Substitutions in a nanobody designed against a Bradyrhizobium carrier domain-containing protein

The target is a carrier domain-containing protein from Bradyrhizobium.

Target sequence: MPPNTGQTLALVYGCLDEINDLRPPEEAIEKRPDVLLVGEGGSLDSLALTMLILNLERQASKMSGKEISLLDGRELEDNLARFATPAALAELVDEAVGA

Starting nanobody (the binder), numbered sequentially along the chain: QVQLQESGGGLVQTGGSLRLSCKASGRTFLKMVIAWSRQAPGKQREFVASIFVILGETYYSGSVKGRFTVSRDNAKETVYLQMNDLKPEDSAVYYCAAGVPPSYDFSPGRFDYWGRGTQVTVSS

Backbone model:
């Protein structure tokens, strides 16, 4: 288990802050590891999810010095599960950076 | 670098159906919004339908809603436009376009990548 999952989770929360800046306060995404981002009850539409992933890729590339892609892998079902929560996204980022 | 290639155009009678395909090459397929636009002779290119590839969310112009359906096949990196109940006013060159990053502005001028187009002709 990578020792800096908490640091990566904080990176995800920073990206959520950018989304929340564009929302009314009552619609803000709660910064919690298990809040649902996609799927039934999730708070992101297609555009918001895509922009979140692009921002995470940019930040992860800057942090690691590597070109990071979180959407390599063509299995949409697997990718949706990996994007479902901030905790899942943090793990995905850690795996992409470690690879 | 995105390359787009349309296919499936042709001649069809009023009330008929046709399916167009748009093959999108590039590593960014899931990050795209892909839109169909059309241009009839003497008219400006106009939005028809779009899909955000990541979640499959679709949008339609009022003139085609209920008659046209856009779909995707991610394994083939292909988007489809199923056109039903075709009318003579649907005759046009149909283009696919891609936006990376995507947006909700489906105006033809907002897209950087375009296919070469495929002709659809609907006869009376």
């Amino acid at each position: 288990m990578p020792p800096n999952t908490g640091q990566t989770l904080a990176l995800v929360y920073g990206c959520l802050d950018e989304i929340n800046d564009l929302r009314p306060p009552e619609e803000a995404i709660e910064k919690r590891p298990d809040v649902l981002l996609v799927g039934e009850g999730g708070s992101l539409d297609s555009l918001a999810l895509t922009m979140l992933i692009l921002n995470l890729e940019r930040q992860a590339s800057k942090m690691s010095g590597k070109e990071i892609s979180l959407l390599d892998g063509r299995e949409l079902e697997d990718n949706l599960a990996r994007f479902a929560t901030p905790a899942a996204l943090a793990e995905l980022v850690d795996e992409a950076v470690g690879a | 670098q995105v390359q787009l290639q349309e296919s499936g155009g042709g001649l069809v009678q009023t009330g008929g159906s046709l399916r167009l395909s748009c093959k999108a090459s590039g590593r960014t397929f899931l990050k795209m919004v892909i839109a169909w636009s059309r241009q009839a002779p003497g008219k400006q290119r106009e939005f028809v339908a779009s899909i955000f590839v990541i979640l499959g969310e679709t949008y339609y112009s009022g003139s085609v809603k209920g008659r046209f359906t856009v779909s995707r096949d991610n394994a083939k990196e292909t988007v489809y436009l199923q056109m039903n109940d075709l009318k003579p006013e649907d005759s046009a060159v149909y283009y696919c376009a891609a936006g990376v990053p995507p947006s909700y502005d489906f105006s033809p001028g907002r897209f950087d990548y375009w296919g070469r187009g495929t002709q659809v002709t609907v006869s009376s």

Every structure and effect reported here is a computational prediction rather than a measurement.

(1) The predicted effect of L30S, in the binder's CDR1, on binding is strongly negative. In the starting design, which is the first template, L30 only grazes target L71, G73 and L76. With the small, polar serine, the candidate cannot be placed reliably on the target. Such light contacts do not account for so large a loss. The template is unchanged.

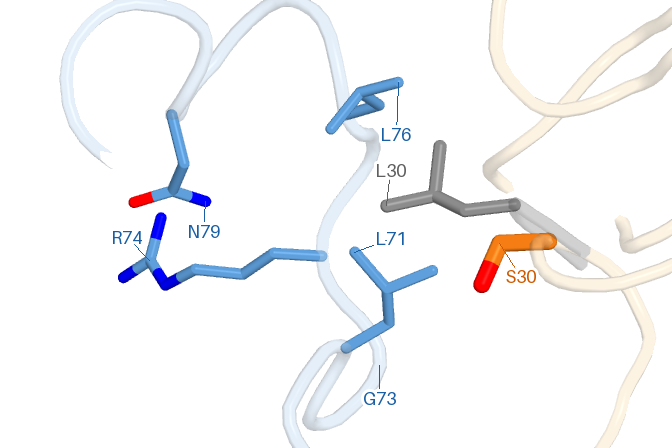
Binder substitution L30S, with the old side chain in gray, the new one in orange, and target L71, G73, R74, L76 and N79 in blue. Throughout, dashed lines are the polar contacts of just the one model drawn; the text goes by what most predictions agree on, which may be fewer bonds.

(2) Checked in silico, R27G in CDR1 appears to make little difference to binding. Neither the arginine nor the glycine makes a lasting contact with the target, which suggests that this long, charged side chain contributes little to the interface. The substitution is not carried forward.

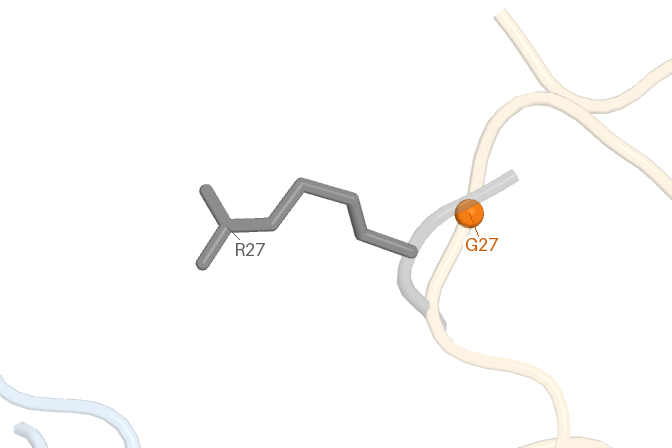
R27G, with the old binder laid onto the new pose and no target residue near enough to draw.

(3) With I54F in CDR2, the candidate's modelled grip on the target is looser than the template's. Binder I54 rests against target S46 and L49. The phenylalanine keeps L49, gives up S46 and reaches target I53, L71, L76 and F83, while binder K31 gains packing against target E57. The wider hydrophobic contact does not explain the decline, although a rigid ring may fit this surface less comfortably than isoleucine. The template keeps I54.

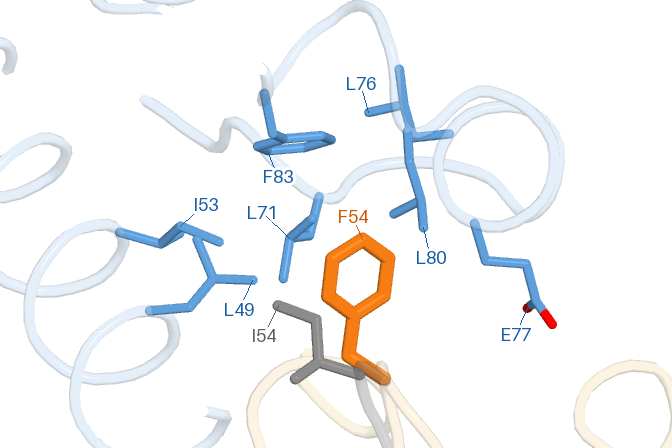
I54F among target L49, I53, L71, L76, L80 and F83.

(4) With I54T in CDR2 and P101K in CDR3, affinity for the target is expected to decrease sharply. In the template, I54 lies against target S46 and L49, and P101 brushes target M51 and L54. The candidate has no dependable binding geometry. Placing a hydroxyl and a charge beside largely nonpolar residues is a plausible cause, but the two effects cannot be separated. Neither substitution is kept.

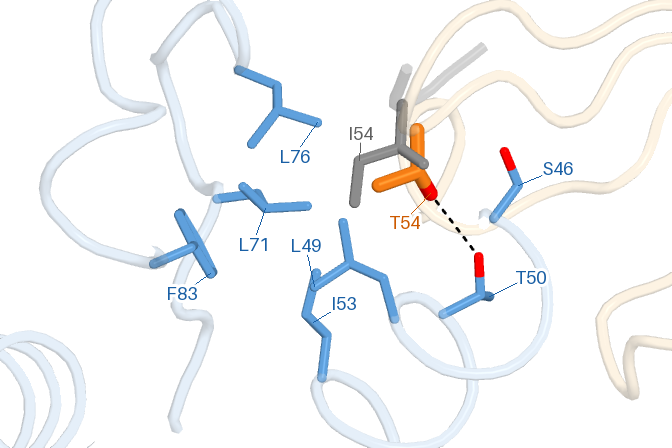
I54T with target S46, L49, T50, I53, L71 and L76.

(5) Introducing K31N in CDR1 and L55N in CDR2 is predicted to lower binding greatly. Binder K31 lies along target L54 and L71 and forms a salt bridge with target E57, while binder L55 meets target L49. Asparagine is short, polar and uncharged, so it probably reproduces neither the nonpolar packing nor the ion pair. No convincing complex emerges, the loss cannot be assigned to either position, and the template stands.

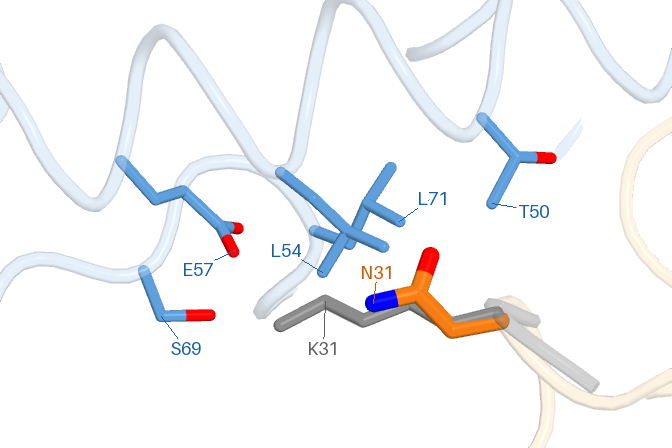
K31N, with the candidate laid onto the earlier design's pose, beside target T50, L54, E57 and L71.

(6) The computed effect of L55S in CDR2 and P102L in CDR3 on binding is negative. Binder position 55 trades packing against target L49 for a hydrogen bond to target S46, and binder I54 loses its contact with that serine. Whereas P102 sits against target L47 and T50, L102 only skims L47, and binder P101 takes over both contacts. The new hydrogen bond may be poor compensation for the lost nonpolar packing, though neither substitution is tested alone. Both are dropped.

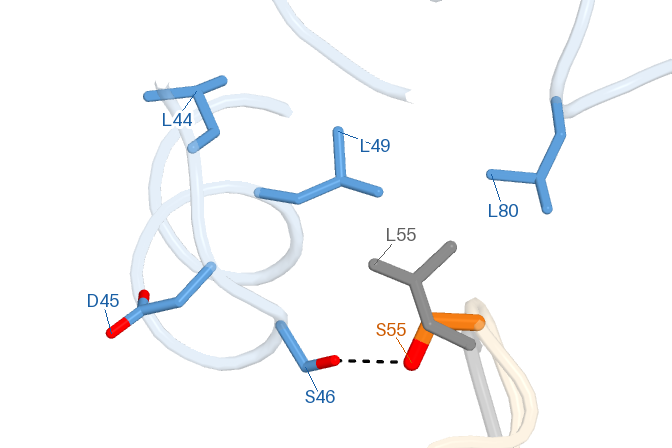
L55S with target L44, D45, S46, L49 and L80.

(7) Checked in silico, the CDR1 pair F29Y and L30G appears to improve binding. F29 has no persistent contact, whereas Y29 settles against target G73, where the absence of a side chain can let a ring approach the backbone. G30 stays marginally in touch with target L71 and L76, and binder K31 gains target T50. Glycine may allow the loop to adopt a more suitable shape, but the gain belongs to the pair. Leucine at position 30 is evidently dispensable in this setting. This candidate becomes the template.

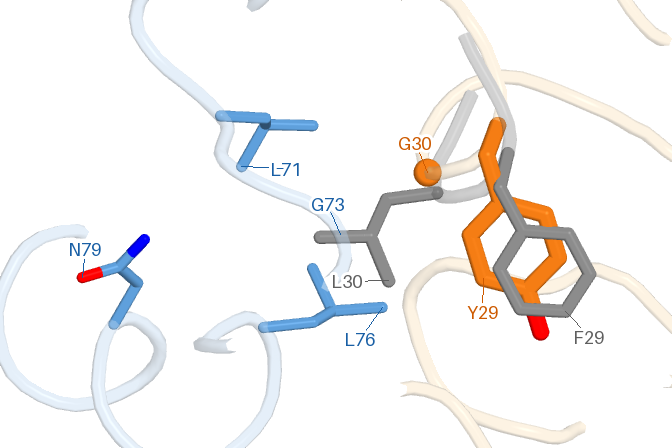
F29Y and L30G beside target L71, G73, L76 and N79.

(8) The K31W candidate's predicted grip on the target is looser than before. Tryptophan preserves the contacts with target L54 and L71 but loses the one with T50 and the salt bridge with target E57. Binder F52 and P102 also lose their packing against target L47. The bulky indole seems to remove a charge pair without reaching anything new, and may disturb the fit farther along the interface. The template retains K31.

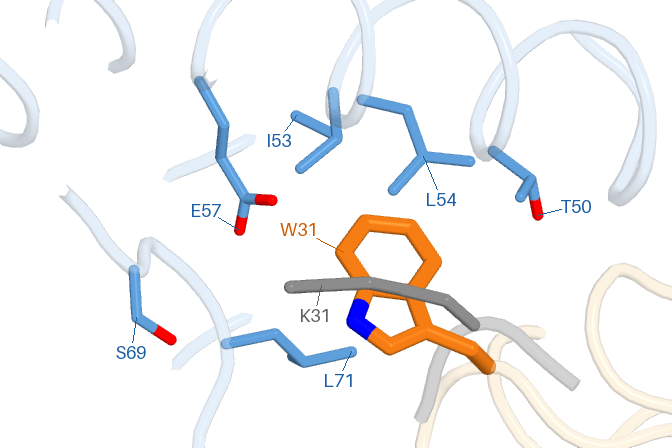
K31W with target T50, I53, L54, E57 and L71.

(9) With I54V in CDR2 and Y104N in CDR3, affinity is expected to decrease. In the template, I54 contacts target S46, L49 and L71, whereas V54 contacts L49 and T50. Binder Y104 hydrogen-bonds to target D45 and leans on L47, but the shorter asparagine scarcely reaches either. The binder also shifts: its L55, E57 and V100 gain packing against target L76, S46 and T50, respectively, while its K31 loses T50 and its P102 loses L47 and T50. Shortening either side chain could be responsible, and neither substitution is kept.

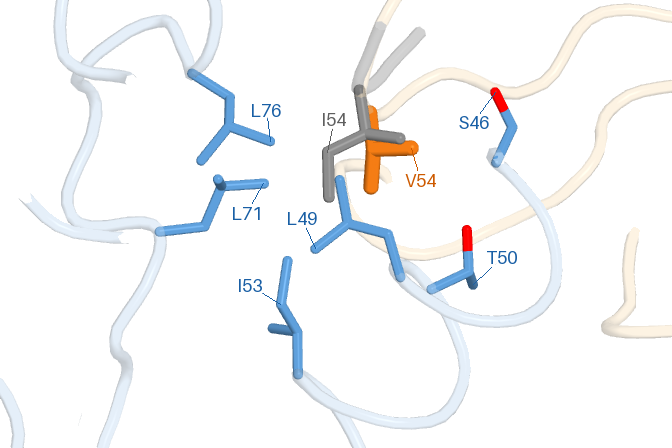
I54V with target S46, L49, T50, I53, L71 and L76.

(10) Introducing P102T in CDR3 is predicted to leave binding essentially intact. The proline's packing against target L47 and T50 dwindles to a glancing contact between threonine and L47, but neighboring binder P101 picks up both residues. Binder E57 gains a hydrogen bond to the backbone of target S46, and binder K31 loses target T50. These gains and losses appear to cancel, and the template is unchanged.

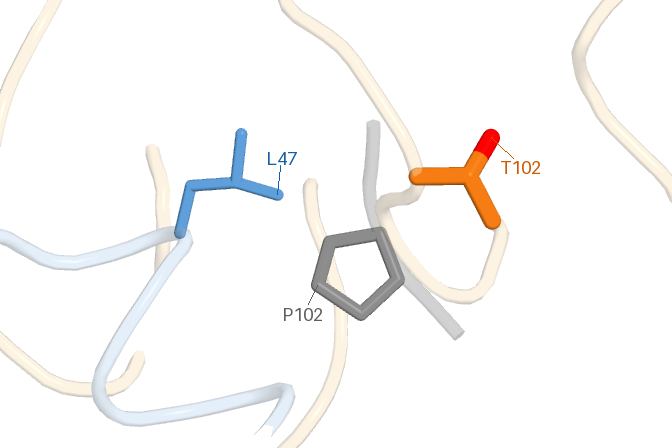
P102T near target L47, with the old binder laid onto the new pose.

(11) The modelled effect of F52W in CDR2 and P102A in CDR3 on binding is negative. Tryptophan covers the same target residues as phenylalanine, S46 and L47, so its larger ring gains no new partner. A102 only grazes target L47, and binder K31 loses target T50. Here P101 does not take over the packing that P102 gives up, which may contribute, although a cost from the tryptophan cannot be excluded. Both substitutions are dropped.

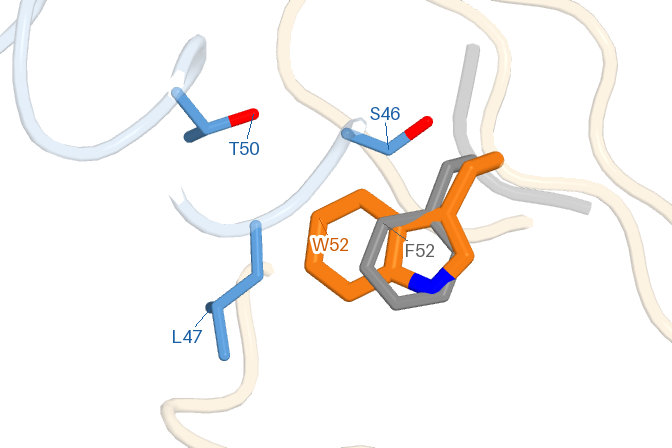
F52W beside target S46, L47 and T50.

(12) Checked in silico, E57D in the binder's CDR2 appears to strengthen binding. Glutamate and aspartate both hydrogen-bond to target S46, so the contacts alone do not explain the gain. One possibility is that aspartate, being a methylene shorter, presents the same carboxylate with less flexibility to lose on binding. This candidate becomes the template, carrying F29Y, L30G and E57D.

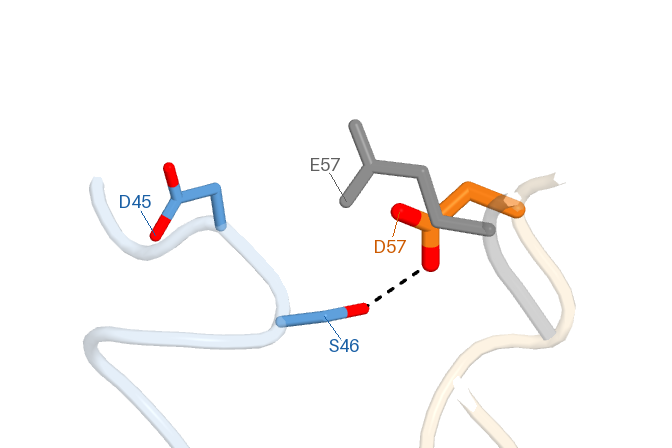
Binder E57D beside target D45 and S46.

(13) With Y29F and P102V, the candidate's computed grip is looser than the template's. F29 lies against target G73 just as Y29 does, despite lacking the hydroxyl. Binder P102 contacts target T50, whereas V102 merely brushes L47. Binder P101 gains T50, while binder K31 loses it and adds packing against target E57. These small rearrangements do not reveal which substitution is costly, and neither is carried forward.

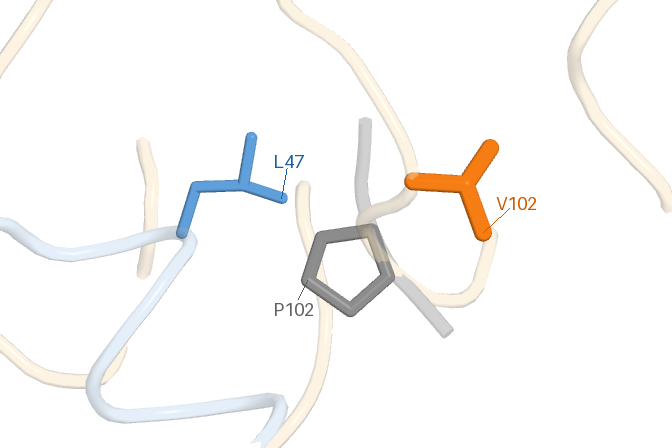
P102V near target L47, with the old binder laid onto the new pose.

(14) With D57I in the binder, affinity is expected to fall steeply. The aspartate hydrogen-bonds to target S46, which an isoleucine side chain cannot do, and the candidate finds no well-defined position on the target. Because both acidic residues tried here make this bond, a polar partner for S46 is probably an important part of the interface. The template keeps D57.

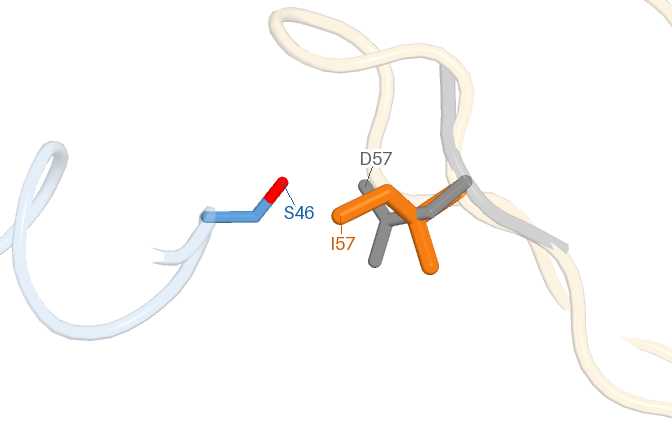
D57I beside target S46, with the candidate laid onto the earlier design's pose.

(15) Introducing K31F and P102T is predicted to raise binding. F31 gives up the salt bridge but keeps target T50, L54 and L71 and adds packing against target I53 and E57. T102 only skims target L47, while binder P101 again takes up L47 and T50. Since P102T alone is about neutral in candidate 10, K31F is the likelier source of the gain, although that comparison uses an earlier template. A phenyl ring may fill this largely nonpolar helical surface well enough to outweigh the lost ion pair, where tryptophan does not. Both substitutions enter the template.

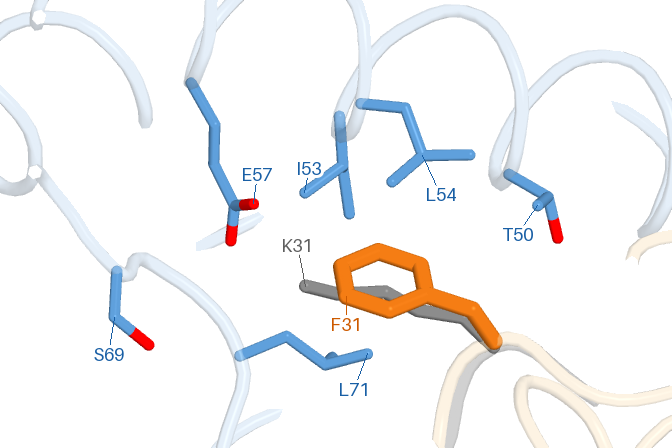
K31F with target T50, I53, L54, E57 and L71.

(16) The predicted effect of Y29D and L55F on binding is strongly negative. In the template, Y29 rests on target G73, and L55 fits against target S46, L49 and L80. No reliable complex is obtained for the candidate. Aspartate replaces an aromatic surface with a charge, and phenylalanine may crowd the space that leucine occupies, so either could be responsible. The template stands.

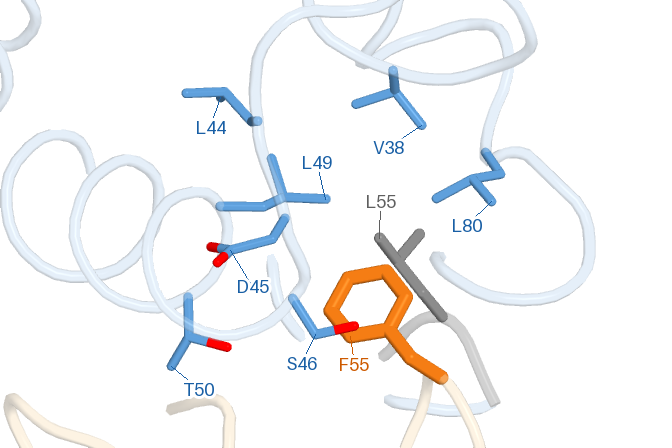
L55F with target V38, L44, S46, L49 and L80.

(17) Checked in silico, the CDR2 pair F52L and L55V appears to weaken binding severely. Binder F52 covers target S46 and L47, and L55 meets target S46, L49 and L80. With both side chains reduced, the binder's placement becomes uncertain. The replacements remain hydrophobic, which suggests that size and shape matter at one or both positions. Neither substitution is kept.

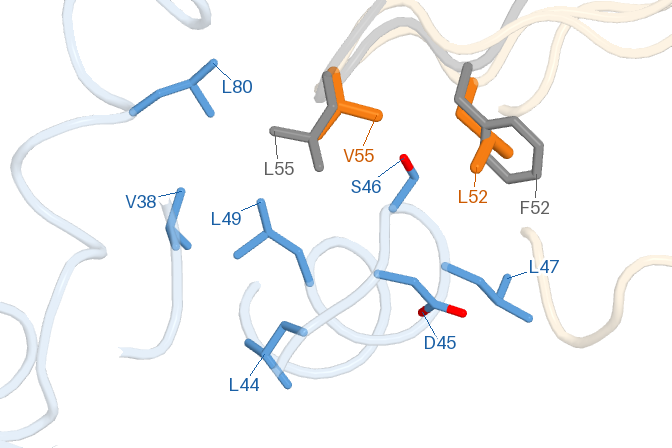
F52L and L55V with target V38, L44, S46, L47, L49 and L80.

The best design overall is candidate 15, which carries F29Y, L30G, K31F, E57D and P102T. It is predicted to bind far better than the starting nanobody, and its interface is modelled with confidence.

Final sequence: QVQLQESGGGLVQTGGSLRLSCKASGRTYGFMVIAWSRQAPGKQREFVASIFVILGDTYYSGSVKGRFTVSRDNAKETVYLQMNDLKPEDSAVYYCAAGVPTSYDFSPGRFDYWGRGTQVTVSS

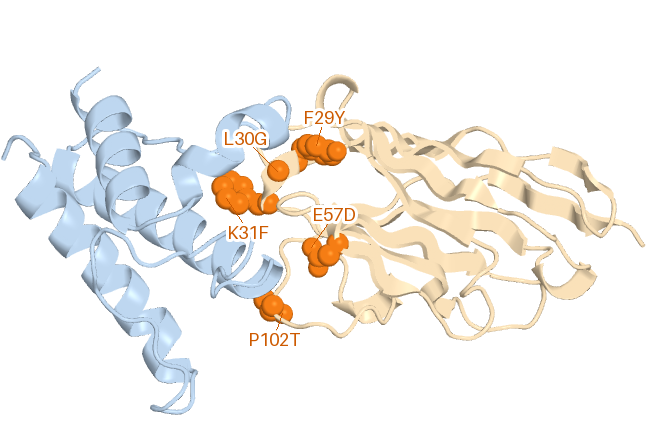
The whole final complex, with the target in pale blue, the binder in pale orange and the side chains that differ from the start as orange spheres.

The predictions favor closely fitted nonpolar side chains against the target's helices, with polar partners for target D45 and S46. In CDR1, they favor phenylalanine at 31, against target T50, I53, L54, E57 and L71, together with the Y29 and G30 pair near target G73. In CDR2, they favor F52, I54 and L55, which jointly cover target S46, L47, L49, L71, L76 and L80, and a short acidic residue at 57 to hydrogen-bond to S46. In CDR3, the favored designs keep a proline, at 101 or 102, against target T50, and Y104 spanning target D45 and L47. The binder's framework also takes part, with R72 and N74 engaging target E77 and binder E77 meeting target R74, but these positions are untested.

Among single substitutions, the predictions argue against serine at binder position 30, tryptophan at 31, phenylalanine at 54 and isoleucine at 57. Replacements of F52, L55, P101 or Y104, and smaller residues at 54, also fare poorly, though only as members of pairs. Added bulk or a wider set of contacts does not by itself improve predicted binding to this target.